The target is a transposase, possibly a single domain of it.

Target sequence: MRQNQAETRRQQNVAKRSMTKEAKQLAGLIAGLRESLEEIHKERAGTKLSGAEMGLLDERRNNLLLTIAALNDRLSAVQGLINLGRPHIIRVH

Starting nanobody, numbered sequentially along the chain: QVQLVETGGGLVQPGGSLRLSCAASGFTSGIPFMGWARQVPGKGLEWVSYILEGGFTYYQDSVKGRFTISRDNAKSTVYLQMNSLKPEDTAVYYCATLEYDRKYGKFDFSWGQGTQVTVSS

Folding the sequences together gives this model.
């Protein structure tokens, strides 16, 4: 087996750039979803709504929250790896 | 409005494979997020897998190594290849997209009607 410090560093740099790009995409999506939640809050607070209209807003809110939770879980994992100063390949199992 | 057309569900024996497809139309801007959620009988909705516009993927632990998500941006279609299926994978699978509507500065979230996947002997 051949050890190559330059090749290892190149692979580490590629992985770090990929995780940084992913973290930026995740953060952008989460921020936009939170903005959409804020608009739902304003709609609920600013008008008298029927039970059916309130139900639709609640369904949209719940879907946004479920999605934000999944994206935050992934973002936290990616940020943890970046903060260790070295990218790692994450294996499932 | 965004419309999602899901195909590929059905009945399969344990160990079998299915490929789900979901084609999106009617969107007015990019679709930064496409994915699959499922509702197992008697349980709430859970994300199975998603793929971001940049190609980054996510899988819940129970499907890693068995399911593969991909997207064809030219066709606005997301796929879920499901291999080594188990009875525990039995659920209604929903395709979902997030579109960023630049005109209104908001995300629009769209869900398909769902497709049944049944894994049974």
């Amino acid at each position: 087996m051949r050890q190559n410090q330059a090749e290892t560093r190149r692979q580490q740099n590629v992985a770090k750039r990929s995780m940084t790009k992913e973290a930026k995409q995740l953060a952008g999506l989460i921020a936009g979803l939170r903005e959409s939640l804020e608009e739902i809050h304003k709609e609920r607070a600013g008008t008298k709504l029927s039970g059916a209209e309130m139900g639709l807003l609640d369904e949209r809110r719940n879907n946004l929250l479920l999605t934000i939770a999944a994206l935050n879980d992934r973002l936290s994992a990616v940020q943890g790896l970046i903060n260790l100063g070295r990218p790692h390949i994450i294996r499932v199992h | 409005q965004v419309q999602l057309v899901e195909t590929g569900g059905g009945l399969v024996q344990p160990g079998g494979s299915l490929r789900l497809s979901c084609a999106a139309s009617g969107f007015t801007s990019g679709i930064p997020f496409m994915g699959w959620a499922r509702q197992v009988p008697g349980k709430g909705l859970e994300w199975v897998s998603y793929i971001l516009e940049g190609g980054f993927t996510y899988y819940q632990d129970s499907v890693k190594g068995r399911f593969t998500i991909s997207r064809d941006n030219a066709k606005s279609t997301v796929y879920l290849q499901m291999n080594s299926l188990k009875p525990e994978d039995t659920a209604v699978y929903y395709c979902a997209t997030l579109e960023y509507d630049r005109k209104y500065g908001k995300f629009d979230f769209s869900w398909g009607q769902g497709t049944q996947v049944t894994v049974s002997s």

Nothing here rests on binding measurements; every structure and every outcome is a prediction.

## Design 1: L52A

The model suggests that L52A, in the binder's CDR2, leaves affinity for the target lower than before. Alanine removes most of a hydrophobic side chain, but neither version is placed reliably on the target, so contacts cannot explain the loss. The starting sequence remains the incumbent, the best design so far.

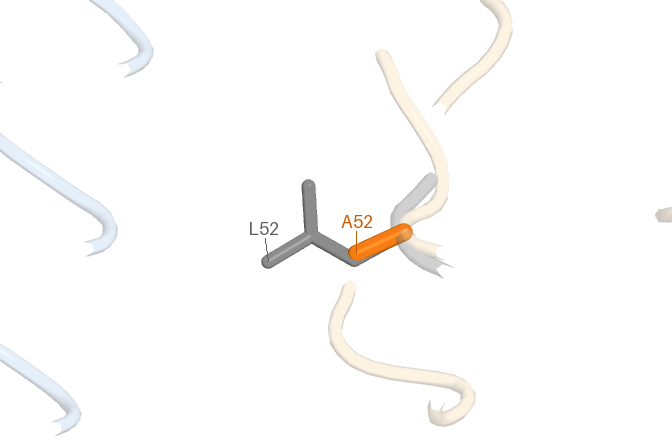
L52A, with the old binder laid onto the new pose and no target residue close enough to draw; close-ups show old side chains in gray, new ones in orange and target residues in blue. Here and below, any dashes link polar atoms that lie close in one sampled model; some don't hold up in repeat predictions, and the text doesn't count them.

## Design 2: G105T

Comparing G105T with the incumbent on predicted binding gives the advantage to the incumbent. Threonine may restrict a CDR3 backbone that glycine leaves flexible, although there is still no dependable pose to support that inference.

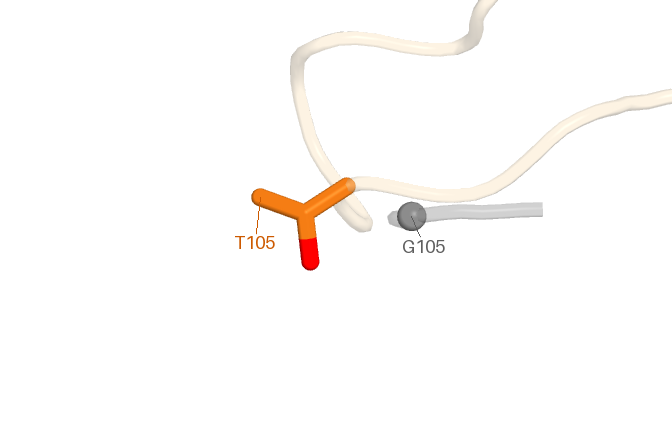
G105T, with no target residue near enough to be shown.

## Design 3: D108Y

The modelled interaction between the target and the D108Y variant benefits greatly. The binder now adopts a defined pose, yet Tyr108 in CDR3 makes no persistent contact with the target. The gain may be indirect, arising from the loss of a negative charge or a change in loop conformation. D108Y is carried forward.

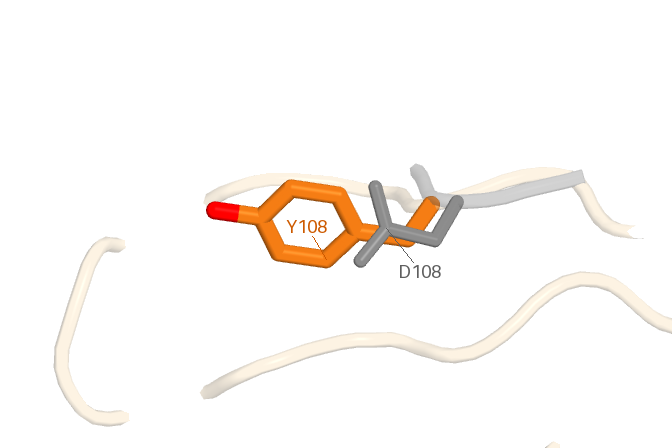
D108Y, with no target residue within drawing distance.

## Design 4: F33S/L98I

According to the model, F33S/L98I leaves affinity far lower than before. In the incumbent, Phe33 of CDR1 rests against target Thr67 and Leu71, and Leu98 of CDR3 meets target Leu33. The variant has no reliable pose. Both substitutions alter hydrophobic contacts, so this design alone cannot apportion the loss, and the pair is dropped.

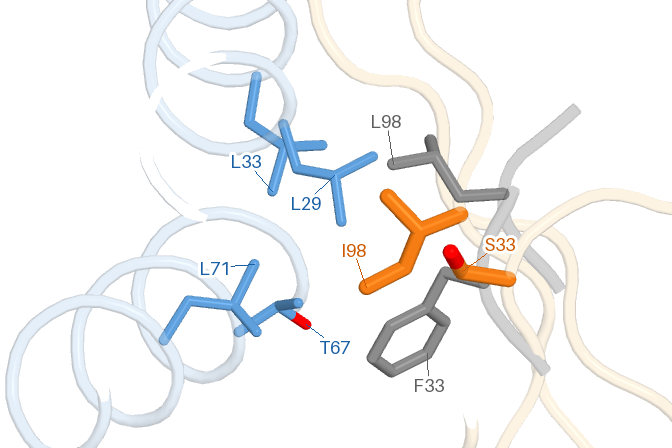
F33S/L98I laid onto the earlier pose, with target Leu29, Leu33, Thr67 and Leu71.

## Design 5: L98I

Between L98I alone and the incumbent, the advantage in computed binding goes to the variant. Where leucine reaches only target Leu33, Ile98 touches both Leu29 and Leu33, suggesting that its branching better fits this nonpolar helical surface.

Other contacts adjust as well. Binder Phe33 gains target Leu29, and binder Phe56 gains target Ser18 and Gln25. Binder Leu52 loses target Gln25 and Leu29, while binder Lys106 stops packing against target Glu39. L98I is retained, and its result points to F33S as the likely cause of the preceding loss.

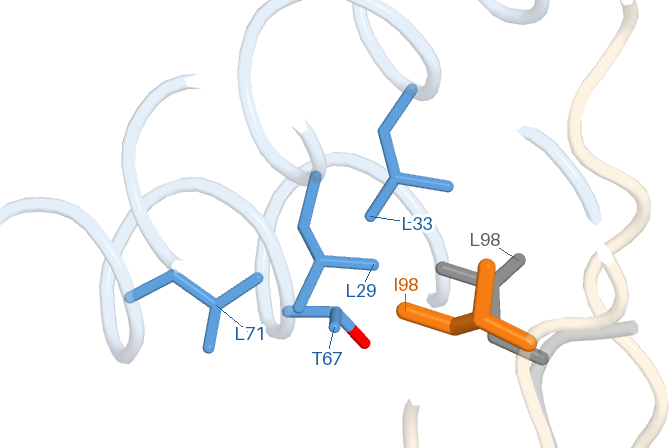
L98I, with target Leu29, Leu33, Thr67 and Leu71.

## Design 6: L52T/G105Y

With L52T/G105Y, the predicted interaction suffers severely. Binder Leu52 lies against target Leu26 in the incumbent, whereas Gly105 has no lasting partner; the variant cannot be positioned with confidence. A more polar residue at 52 or added bulk at 105 could be responsible, and both positions also fare poorly in the earlier single substitutions. Neither change is kept.

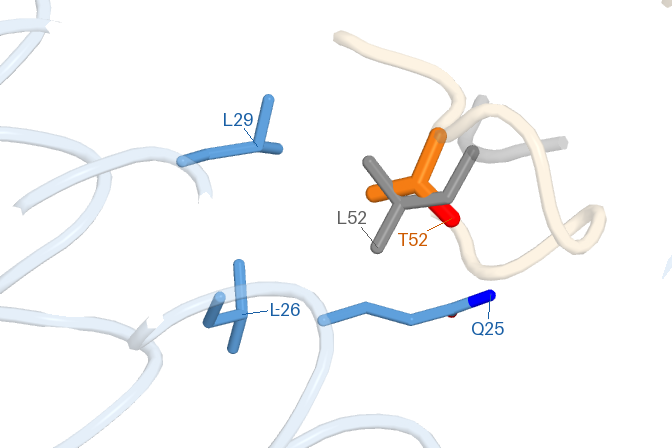
L52T, with target Gln25, Leu26 and Leu29.

## Design 7: P32F/F56S

The model puts the affinity of P32F/F56S far below that of the incumbent, which stands. Before the substitutions, Pro32 of CDR1 contacts target Leu29, and Phe56 of CDR2 spans target Ser18, Lys21, Glu22 and Gln25. Afterwards no clear pose emerges. Serine probably cannot cover that stretch of helix, and phenylalanine may crowd position 32, but the two effects are not separated.

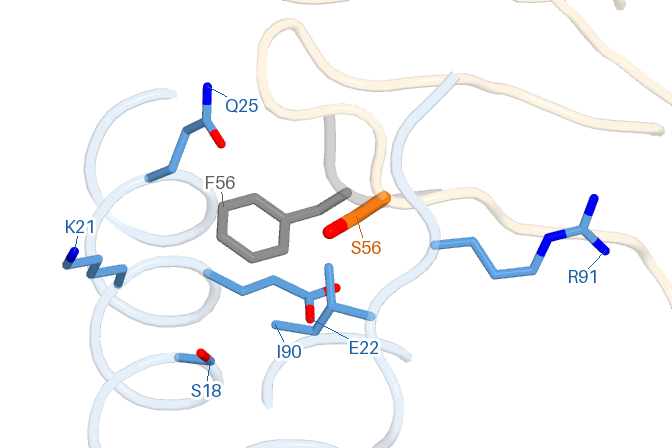
F56S, with target residues including Ser18, Lys21, Glu22 and Gln25.

## Design 8: Y104R/F109D

Set against the incumbent, Y104R/F109D has the advantage in predicted binding. Both positions lie in CDR3. Neither tyrosine nor arginine at 104 engages the target consistently. Phe109 contacts target Asn63, Leu64 and Thr67, of which Asp109 keeps only Leu64. This reduced packing does not explain the gain, and neither substitution can be credited alone. Both are carried forward.

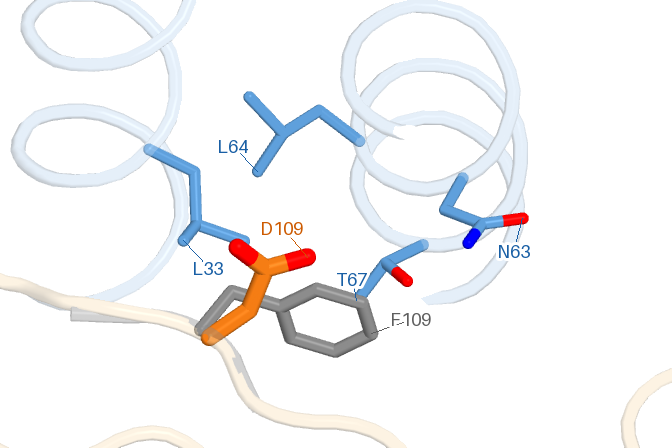
F109D, with target Leu33, Asn63, Leu64 and Thr67.

## Design 9: F107L

The computed interaction between the target and the F107L variant suffers greatly. Phe107 in CDR3 lies over target Leu29 and Gly32 and makes a backbone hydrogen bond to Ser36. In the variant the pose shifts, and Leu107 instead meets target Thr67, Ala70 and Leu71. A flat ring plausibly suits the helix surface exposed at a glycine better than a branched side chain does. Phe107 stays.

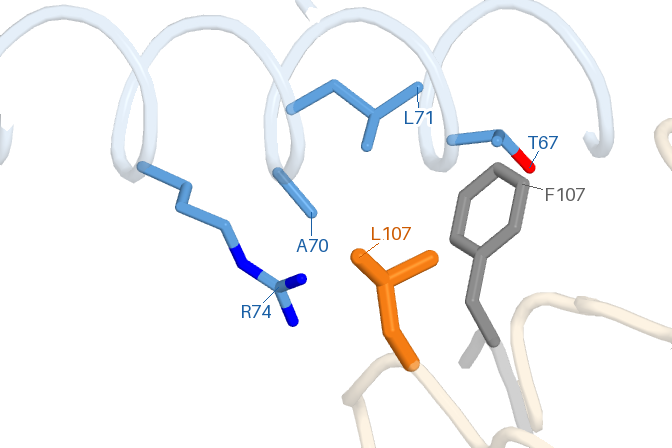
F107L, with the old binder laid onto the new pose, beside target Thr67, Ala70, Leu71 and Arg74.

## Design 10: P32T/F107Y

The model suggests that P32T/F107Y leaves affinity about where it was. Binder Thr32 only grazes target Leu29, against which proline packs, while Tyr107 preserves the contacts with target Leu29 and Gly32 and the backbone hydrogen bond to Ser36. The pair is tolerated but not adopted.

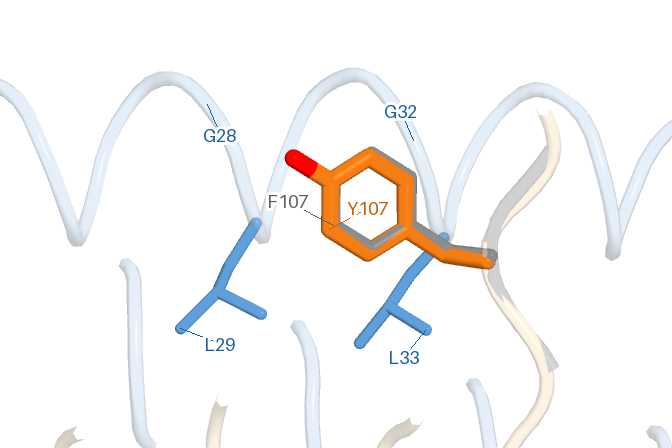
F107Y from the paired substitution, with target Gly28, Leu29, Gly32 and Leu33.

## Design 11: F107Y

On predicted binding, F107Y alone and the incumbent are roughly tied. Tyrosine again reproduces the contacts of phenylalanine. Taken with the leucine result, this suggests that the aromatic ring matters and that the hydroxyl adds little. The incumbent is unchanged.

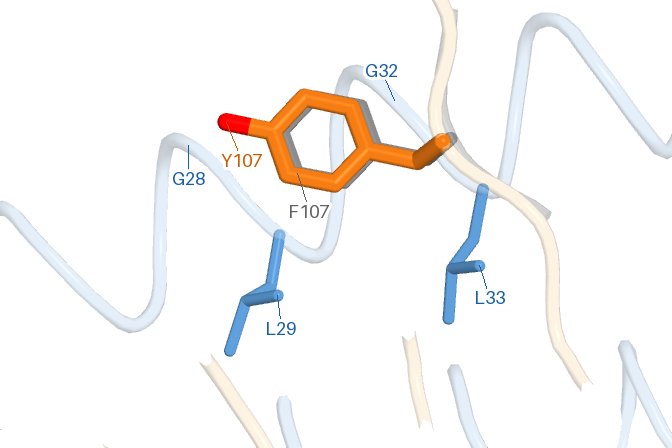
F107Y alone, with target Gly28, Leu29, Gly32 and Leu33.

## Design 12: G30S

The modelled interaction is essentially unaffected by G30S. This CDR1 position makes no sustained contact with the target as either glycine or serine, which is consistent with its tolerance of a small polar side chain. The substitution is not retained.

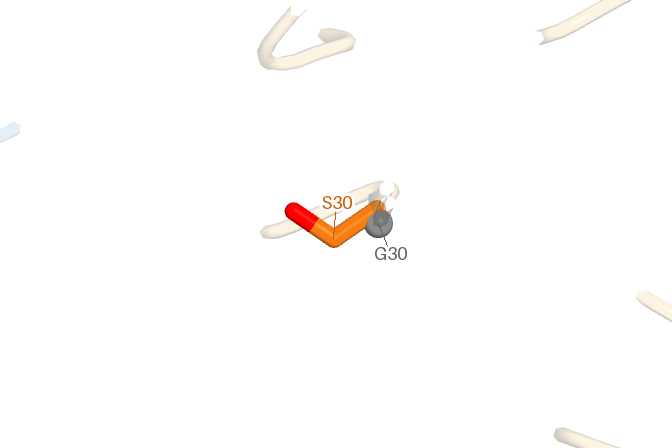
G30S, with no target residue close enough to appear.

## Design 13: K106R

In the model, K106R leaves affinity much as before. Lys106 in CDR3 forms a salt bridge with target Glu39; arginine keeps the bridge and also packs against the glutamate. The shared positive charge appears to suffice, and lysine remains.

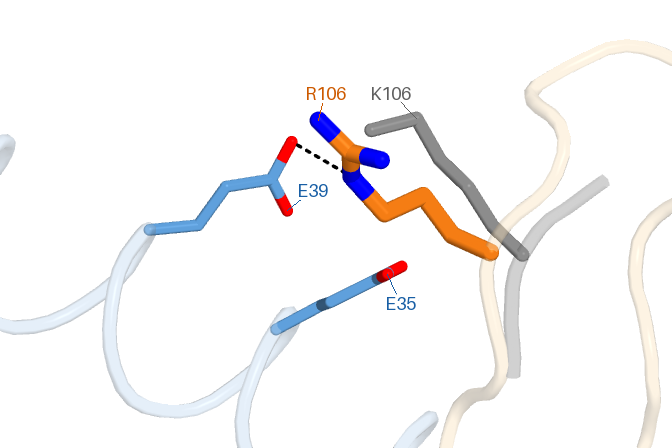
K106R, with target Glu35 and Glu39.

## Design 14: Y58F

Y58F against the incumbent is close to a tie in computed binding. Either ring at this CDR2 position merely brushes target Arg74, so the hydroxyl seems to contribute little. The incumbent keeps Tyr58.

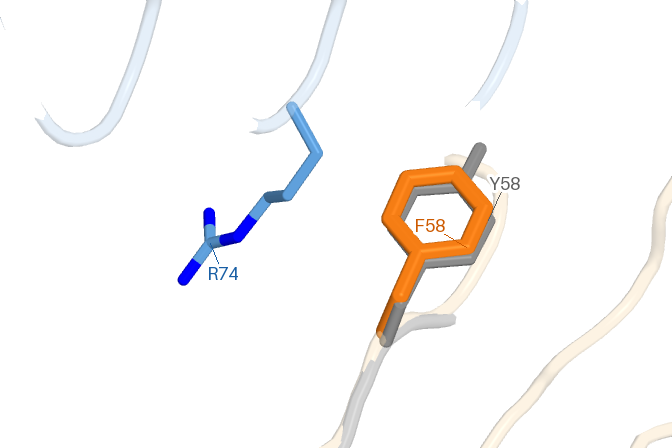
Y58F, with target Arg74.

## Design 15: F33Y

The predicted interaction between the target and the F33Y variant suffers heavily. Binder Phe33 sits against target Leu29 and Leu71, and with tyrosine the pose is no longer well defined. A likely reason is that these leucines offer the hydroxyl neither room nor a hydrogen-bonding side chain. A need for nonpolar packing would also fit the loss seen with F33S/L98I. F33Y is discarded.

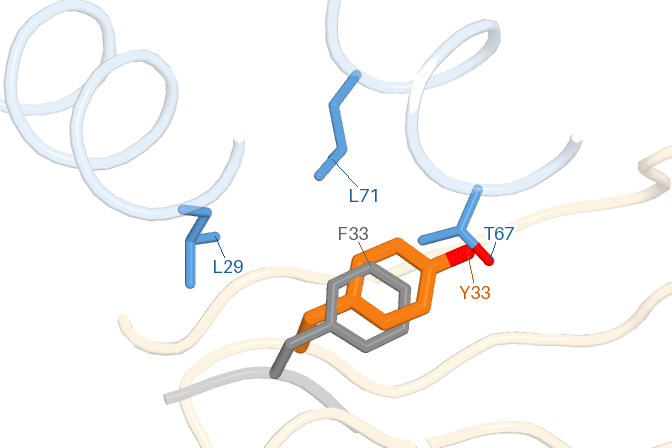
F33Y, with target Leu29, Thr67 and Leu71.

## Design 16: F33L

The model indicates that F33L leaves affinity approximately unchanged. The binder's new leucine keeps the contact with target Leu29 but loses Leu71. Alongside the serine and tyrosine variants, this suggests that hydrophobicity matters more here than aromaticity. Phe33 is kept.

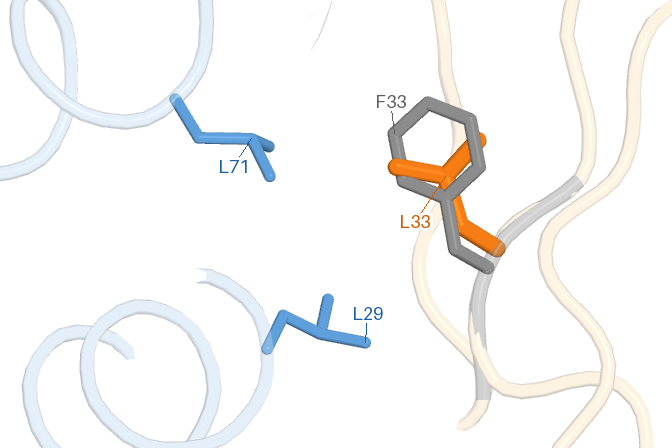
F33L, with target Leu29 and Leu71.

## The final design and the target's preferences

The best design overall is design 8, which carries L98I/Y104R/D108Y/F109D. It is predicted to bind far better than the starting nanobody, through a confidently modelled interface.

Final sequence: QVQLVETGGGLVQPGGSLRLSCAASGFTSGIPFMGWARQVPGKGLEWVSYILEGGFTYYQDSVKGRFTISRDNAKSTVYLQMNSLKPEDTAVYYCATIEYDRKRGKFYDSWGQGTQVTVSS

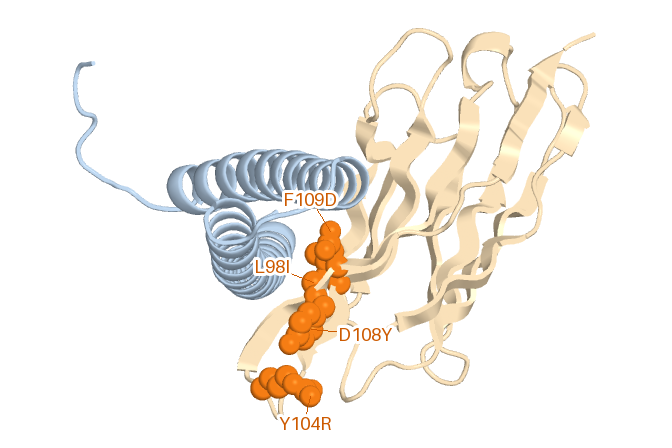
The final complex, with the target in pale blue, the binder in pale orange and side chains that differ from the start as orange spheres.

The predictions favor a binder that covers the target's leucine-rich helical surface. Binder Pro32, Phe33, Ile98 and Phe107 converge on target Leu29. In CDR2, Tyr50 meets target Leu71, Leu52 meets Leu26, and Phe56 covers Lys21, Glu22 and Gln25. In CDR3, Lys106 pairs with target Glu39 and Asp109 touches Leu64. Framework residues Leu45, Trp47 and Trp111, which are never varied, together cover target Asn63, Leu66, Thr67 and Ala70.

On the binder, the favored side chains are nonpolar at 33, isoleucine over leucine at 98 and aromatic at 107, with lysine and arginine about equal at 106. Tyr108 and the Arg104/Asp109 pair are also favored, although direct contacts do not explain why. The predictions argue against hydroxyl-bearing residues at 33, leucine at 107 and the P32F/F56S pair, and, less conclusively, against shrinking Leu52 or enlarging Gly105.